Mutations in a minibinder against a HigA family antidote protein

The target was an addiction module antidote protein of the HigA family.

Target sequence: MKNPPHPGEVIRTLCLEPLGLTVTDAARGLGVAEEILAGLIDGHDRISPEMAIRLSKGFGGSAESWLRQQMQYDLAQIADQADEIDVKRLGSA

Starting binder sequence: SIHRALELLVWVAGTEGLPEEEMIDYIADSLKRTGMYKILAEHADELPDMKDDLEEAADGPEDEIDEILKKIAEKILKEYGHIFQ

Here is the predicted structure of the unmutated complex.
Amino acid sequence: MKNPPHPGEVIRTLCLEPLGLTVTDAARGLGVAEEILAGLIDGHDRISPEMAIRLSKGFGGSAESWLRQQMQYDLAQIADQADEIDVKRLGSA
Amino acid sequence: SIHRALELLVWVAGTEGLPEEEMIDYIADSLKRTGMYKILAEHADELPDMKDDLEEAADGPEDEIDEILKKIAEKILKEYGHIFQ
Repeated sequence: MKNPPHPGEVIRTLCLEPLGLTVTDAARGLGVAEEILAGLIDGHDRISPEMAIRLSKGFGGSAESWLRQQMQYDLAQIADQADEIDVKRLGSA
Repeated sequence: SIHRALELLVWVAGTEGLPEEEMIDYIADSLKRTGMYKILAEHADELPDMKDDLEEAADGPEDEIDEILKKIAEKILKEYGHIFQ
């Protein structure tokens, strides 16, 4: 996918909506402050390793997959700038 | 939209790093665990290739729909798997 989704869209669309959970219900079940979960869902915050484990336990998928989703999103956000990052190969390797 | 949700589902299954056969099982399990197959059935007219299977899954007892959900998952991966190209 050219435009990886923010993990918050995945949480909202694939987890909360099908299960009929509010952000408040989901935050309680995940054991986190509602504001922390809301920040993830709104696309303002990043998935920490601890949050990846909580999401994995609460909604399934591996913690590694949740972090990979975040990593792919992060790289996509800088893709337009990648051509402007001028770094030459270092060393002989 | 229901199509965006299916794109996301296939995308997430791909991030697990699983072989294709295991991606089908992952998708089917996700549909069952979250109840999403019932939501898909409500929009079955938008998904003609899997409409009959969705209606069968939504009408059937939950302990007997695993094979139908695998068929649905196979069709989802076929229709939305182009995101890996």

All structures and effects on binding were computed, and none was measured.

Trial 1. Under A5L+T15Y, predicted binding was worse than for the starting design, which remained the baseline. In the binder's first helix, Ala5 had grazed target Thr13 and Leu14, while Thr15 had hydrogen-bonded to target Ser65, made a backbone hydrogen bond with Arg68 and rested against Gln69. The mutant could not be placed reliably on the target. Tyrosine may have been too bulky for the threonine's site, but neither mutation was tested alone.

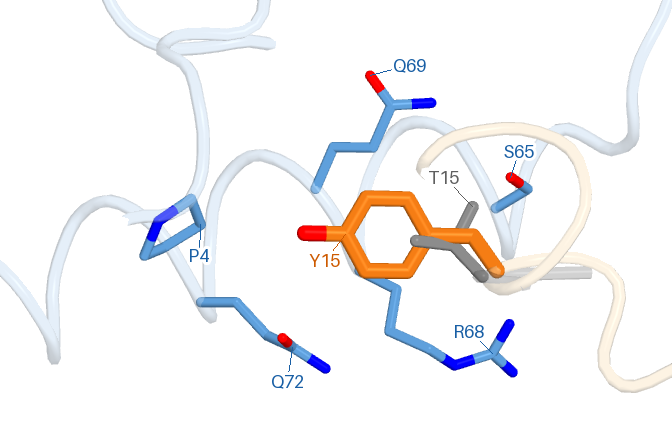
T15Y near target Pro4, Ser65, Arg68, Gln69 and Gln72, with the old side chain in gray, the new one in orange and target residues in blue. Each close-up shows one of several predicted models, with close polar atoms joined by dashes; the discussion ignores those that don't recur across predictions.

Trial 2. When V12L was made in this binder, computed binding went down, and the baseline was kept. Val12, in helix 1, had sat against the hydrophobic target residues Val10 and Leu14. Leucine still met Leu14 but exchanged Val10 for the polar Gln69, suggesting that the longer side chain fitted this space poorly.

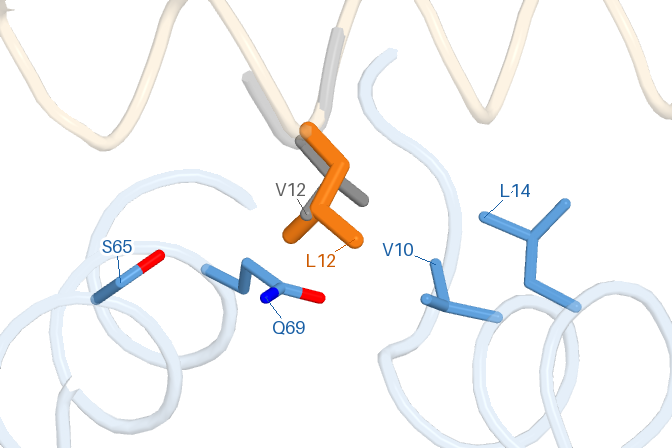
V12L with target Val10, Leu14, Ser65 and Gln69.

Trial 3. For V12A, the prediction was improved binding relative to the baseline, and this variant took its place. Alanine gave up valine's packing and only brushed target Leu14, Ser65 and Gln69, but binder Thr15 gained a hydrogen bond to target Gln69. Together with the leucine result, this suggested that a small residue at position 12 let the helix settle into better polar contacts one turn along.

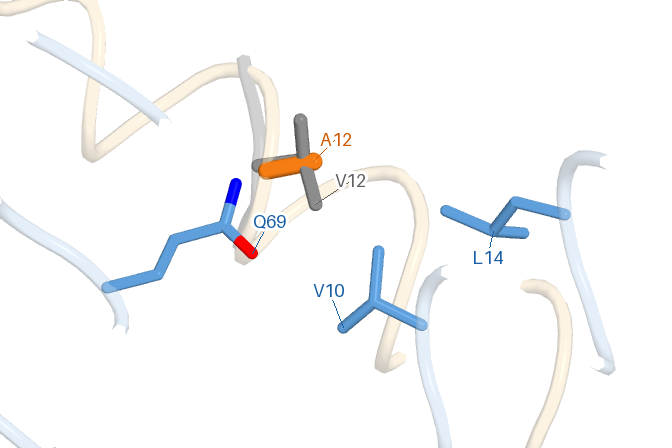
V12A with target Val10, Leu14 and Gln69.

Trial 4. The L9W+I83D form of the binder was predicted to grip the target far less tightly and was set aside. Tryptophan at position 9 in helix 1 lay against target Leu14, as leucine had. In helix 5, Asp83 replaced isoleucine's nonpolar contact with target Met1 by a hydrogen bond to its backbone. Binder Thr15 lost its bond to target Gln69 but gained one to the Ser65 backbone, binder Trp11 bonded to target Gln72, and binder Glu7 reached target Met1. These contacts did not readily explain so large a drop.

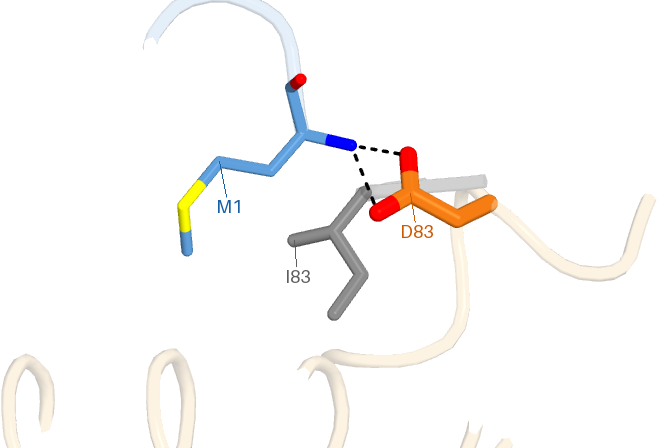
I83D beside target Met1, with the old binder laid onto the new pose.

Trial 5. Under A5T+W11Y, modelled binding was far better, and both helix 1 mutations entered the baseline. Thr5 settled against target Thr13, which alanine had only skimmed. Tyr11 kept tryptophan's contacts with target Met1, Pro4, Pro5 and Gln69 and turned the contact with Gln72 into a hydrogen bond. Binder Met36 also reached target Pro18. Tyrosine plausibly suited this site by offering a ring to the prolines and a hydroxyl to the glutamine, although the gain could not be divided between the two mutations.

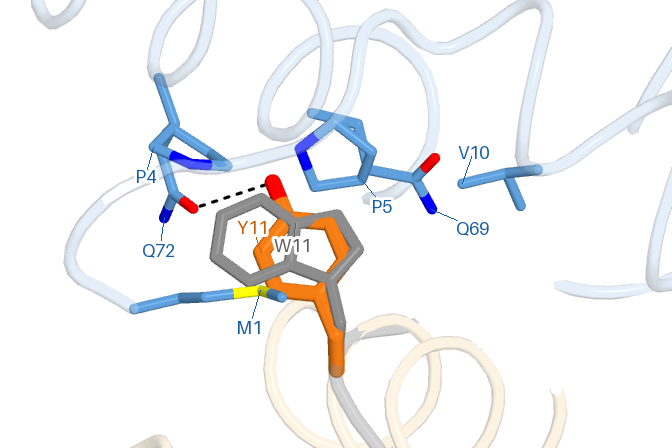
W11Y among target Met1, Pro4, Pro5, Val10, Gln69 and Gln72.

Trial 6. When Y11V+T15N was introduced, predicted binding fell sharply, so the baseline stood. Of tyrosine's target partners, Val11 kept only Met1. Asn15 retained the backbone hydrogen bond with target Arg68 and bonded to Gln69 and Gln72, but it touched Ser65 without threonine's hydrogen bond. Uncovering the target's Pro4 and Pro5 was a likely cost, and the change at Ser65 may have added to it.

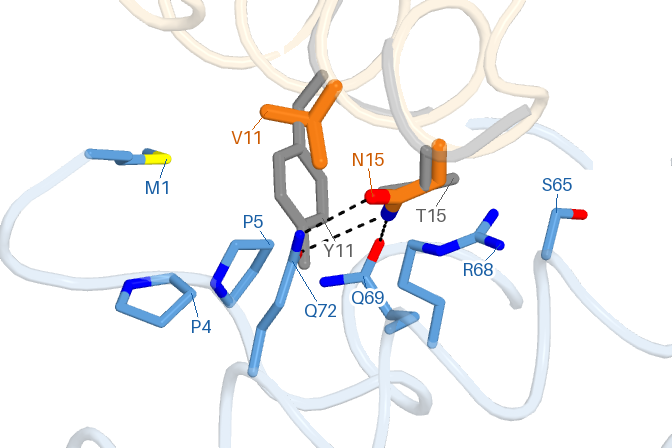
Y11V+T15N with target Met1, Pro4, Pro5, Ser65, Arg68, Gln69 and Gln72.

Trial 7. For L8P+I39V, the computed result was greatly weakened binding relative to the baseline, and neither mutation was kept. Binder Leu8 had spanned target Pro5, Glu9, Thr13 and Leu14, and Ile39 in binder helix 3 had leaned on target Pro18. No trustworthy arrangement of the mutant complex emerged. Proline lacks the backbone amide hydrogen that a helix needs, so distortion of helix 1 seemed the likelier cause, though shortening residue 39 could also have mattered.

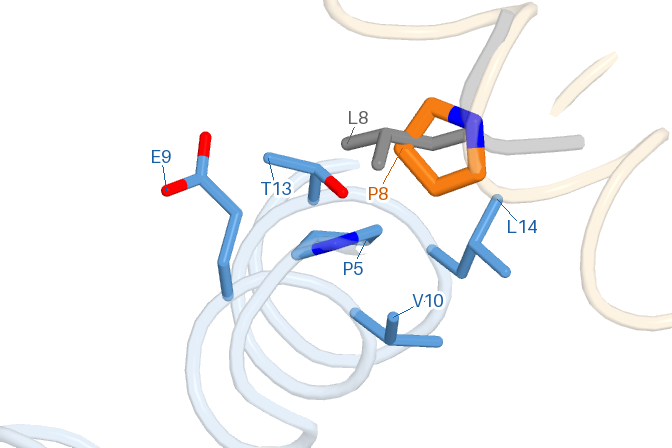
L8P with target Pro5, Glu9, Val10, Thr13 and Leu14.

Trial 8. The T5Q form was predicted to hold the target less tightly, and Thr5 stayed in the baseline. Glutamine preserved the contact with target Thr13 and added a hydrogen bond to its backbone, while binder Tyr11 picked up target Val10. The contacts therefore did not account for the loss. One possibility was that fixing a long, flexible side chain in place cost more than the new bond returned.

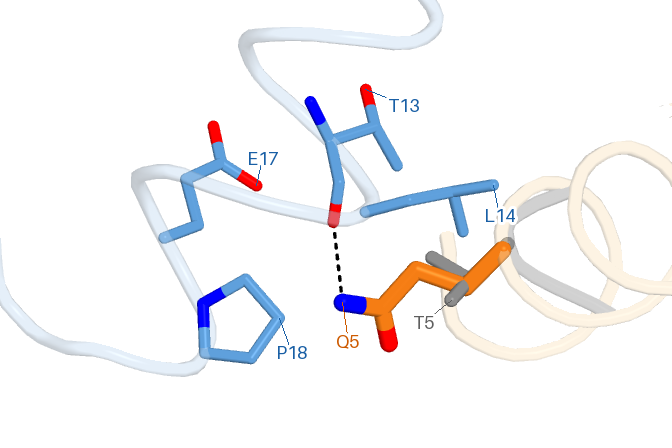
T5Q near target Thr13, Leu14, Glu17 and Pro18.

Trial 9. Under I83V, predicted binding was essentially unaffected, and the baseline kept Ile83. This helix 5 residue had made a backbone-to-backbone hydrogen bond with target Met1, whereas valine made only glancing contact there. That bond appeared to contribute little, at least when the side chain remained nonpolar.

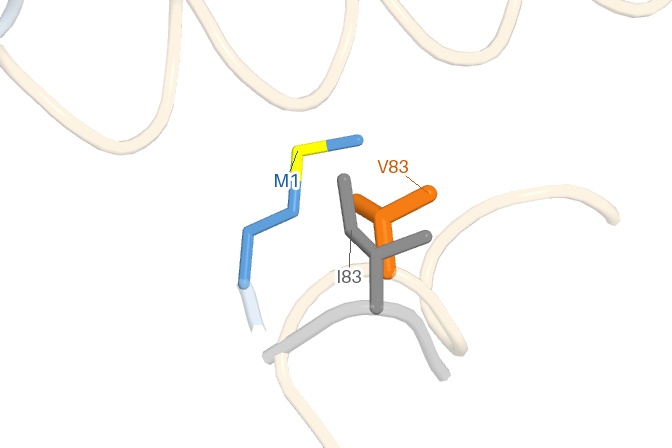
I83V beside target Met1.

Trial 10. When T15N+L47F was made, modelled binding went down, and the pair was dropped. Binder residue 47, in a loop, had no lasting contact with the target in either form. Asn15 lay against target Ser65, Arg68 and Gln69 and kept the backbone bond with Arg68, but it traded threonine's hydrogen bonds to Ser65 and Gln69 for one to Gln72. Binder Tyr11 gained packing against target Val10 and Gln72. The exchange of hydrogen bonds was the more direct explanation, although an indirect effect of Phe47 was not excluded.

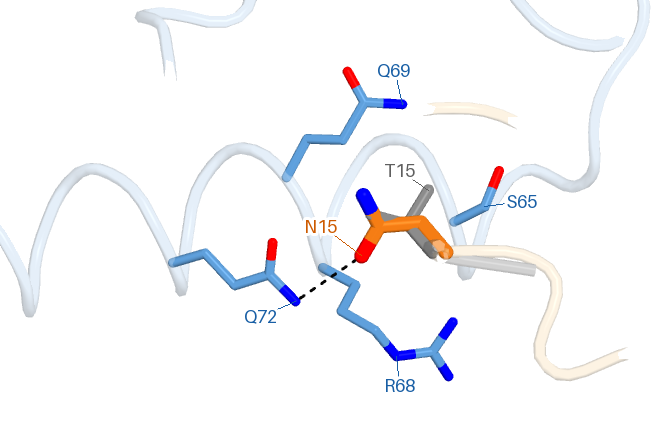
T15N with target Ser65, Arg68, Gln69 and Gln72.

Trial 11. For Y26F+F84L, the prediction was improved binding, and the double mutant became the baseline. In binder helix 2, Tyr26 had scarcely reached target Gly61, whereas phenylalanine sat against it. Glycine leaves its backbone accessible, and a ring without the hydroxyl may have approached more easily. Residue 84 in helix 5 made no consistent target contact before or after, but its share of the gain was not tested separately.

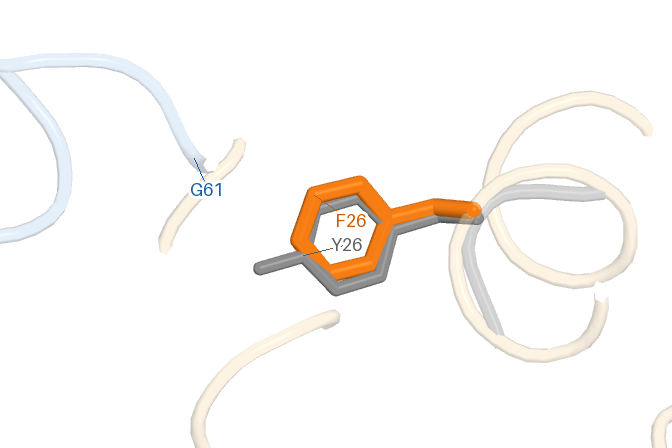
Y26F beside target Gly61.

Trial 12. The E16K+M36A form gripped the target far less tightly in the prediction and was not carried forward. Glu16 in binder helix 1 had nestled against target Gly61 and Ser65, hydrogen-bonding to Ser62, its backbone and Ser65. Lysine, whose charged amine cannot accept such bonds, only skimmed the site. In helix 3, Ala36 lost methionine's contact with target Leu14 and hardly reached Pro18. Binder Thr15 also lost its bond to target Gln69, and binder Phe26 and Thr34 came away from target Gly61 and Pro18, respectively. Either mutation could have driven this broad loosening.

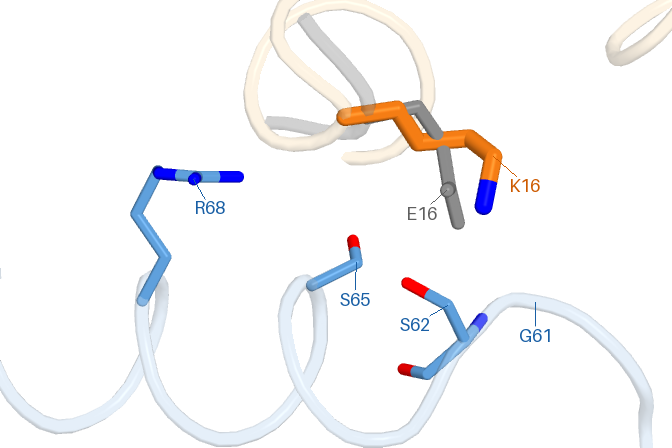
E16K with target Gly61, Ser62, Ser65 and Arg68.

Trial 13. Under L8M+E16L, computed binding was far worse, leaving the baseline unchanged. Met8 covered the same target residues as leucine, but Leu16 made none of glutamate's hydrogen bonds. Again, binder Thr15 lost its bond to target Gln69 and binder Phe26 left target Gly61. New contacts from binder Thr15 to target Arg68 and from binder Thr34 to target Leu19 did not compensate. The resemblance to the previous trial pointed to the missing carboxylate, though position 16 was never changed alone.

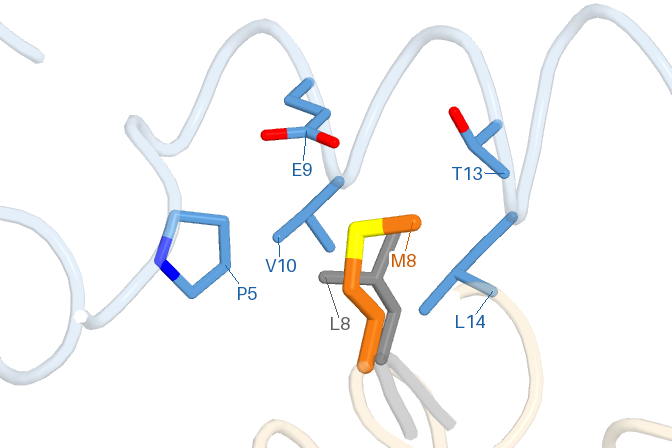
L8M with target Pro5, Glu9, Val10, Thr13 and Leu14.

Trial 14. When I68V was made, predicted binding stayed about where it was, and the baseline retained Ile68. Neither side chain at this helix 5 position engaged the target in a sustained way, so the binder seemed to tolerate a small trim away from the interface.

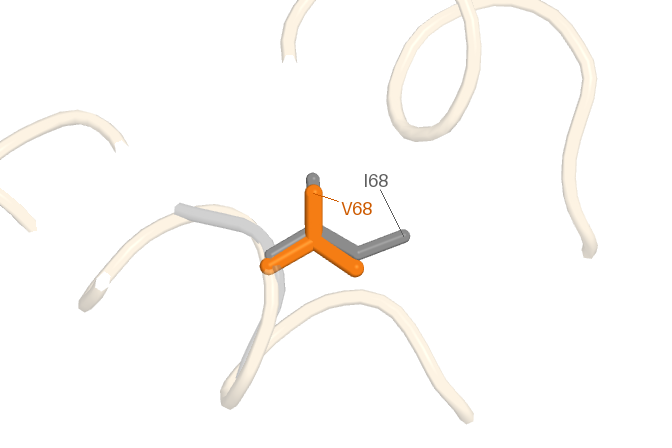
I68V, with no target residue close enough to be drawn.

Trial 15. For T15R+R33W, the modelled result was much weaker binding than the baseline, and both mutations were discarded. Arg15 lay along target Ser65 and Trp66 and kept the bonds to Arg68 and Gln69, but lost the one to Ser65. In helix 2, Trp33 replaced arginine's hydrogen bond to the backbone of target Phe59 with packing against Leu19 and Phe59. Binder Phe26 lost its hold on target Gly61. Added bulk apparently could not substitute for the polar contacts, but the responsible position was unresolved.

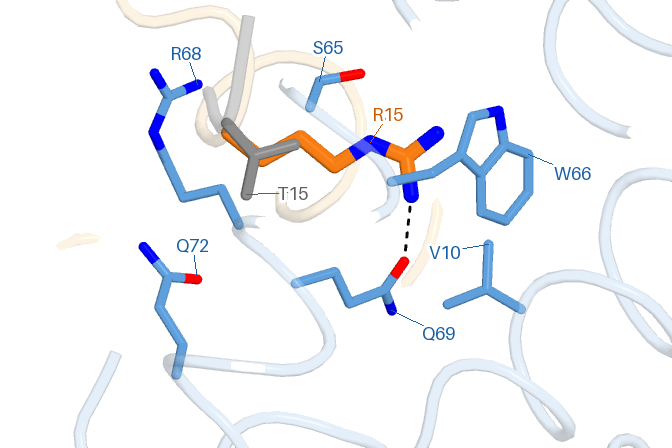
T15R among target Val10, Ser65, Trp66, Arg68, Gln69 and Gln72.

Trial 16. The Y11I form was predicted to grip the target less tightly, so Tyr11 was retained. Isoleucine reached target Met1 and Pro5 but lost Pro4, Gln69 and the hydrogen bond to Gln72. Binder Thr15 now pressed against target Ser65 and Arg68 while losing its hydrogen bonds to Ser65 and Gln69. This single mutation suggested that tyrosine both covered its own site and helped position the neighbouring threonine.

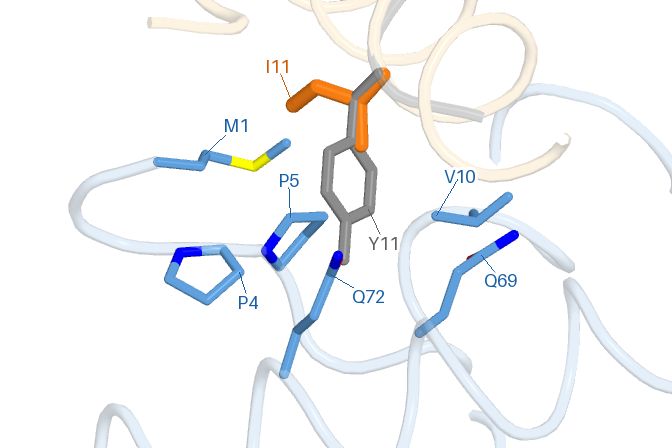
Y11I among target Met1, Pro4, Pro5, Val10, Gln69 and Gln72.

The best design overall carried A5T+W11Y+V12A+Y26F+F84L. Its predicted binding was far better than that of the starting design, and its interface was modelled with confidence.

Final binder sequence: SIHRTLELLVYAAGTEGLPEEEMIDFIADSLKRTGMYKILAEHADELPDMKDDLEEAADGPEDEIDEILKKIAEKILKEYGHILQ

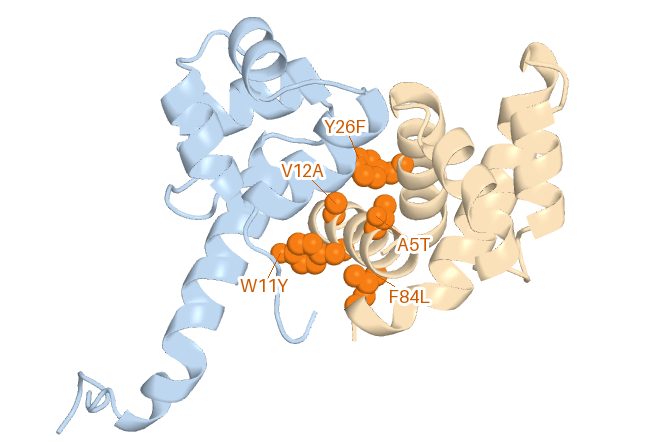
The whole final complex, with the target in pale blue, the binder in pale orange and the side chains that differ from the start as orange spheres.

The predictions favored a binder whose first helix carried most of the interface. Along it, Arg4 formed a salt bridge with target Glu9, a compact Thr5 met target Thr13, and a nonpolar Leu8 lay across target Pro5, Glu9, Thr13 and Leu14. Position 11 did best with tyrosine, which covered target Met1, Pro4 and Pro5 and bonded to Gln72. Position 12 favored a small side chain, with alanine ahead of valine and valine ahead of leucine. The target's polar patch of Ser62, Ser65 and Gln69 was best matched by a short hydroxyl side chain at binder position 15 and a carboxylate at 16, although that evidence came from paired mutations.

Around this helix, binder Phe26 rested on target Gly61, binder Arg33 bonded to the backbone of target Phe59, and binder Thr34, Met36 and Ile39 gathered around target Pro18. Trimming binder Ile68 or Ile83 to valine made little predicted difference.

The predictions argued against glutamine at binder position 5, aliphatic residues at 11 and extra bulk at 12. With less certainty about the individual cause, they also disfavored proline within helix 1 and the tested replacements of Thr15 and Glu16. Several variants gained contacts and still ranked lower, so the favored approach was to fit each side chain to its space while preserving the hydrogen bonds to target Ser62, Ser65 and Gln69.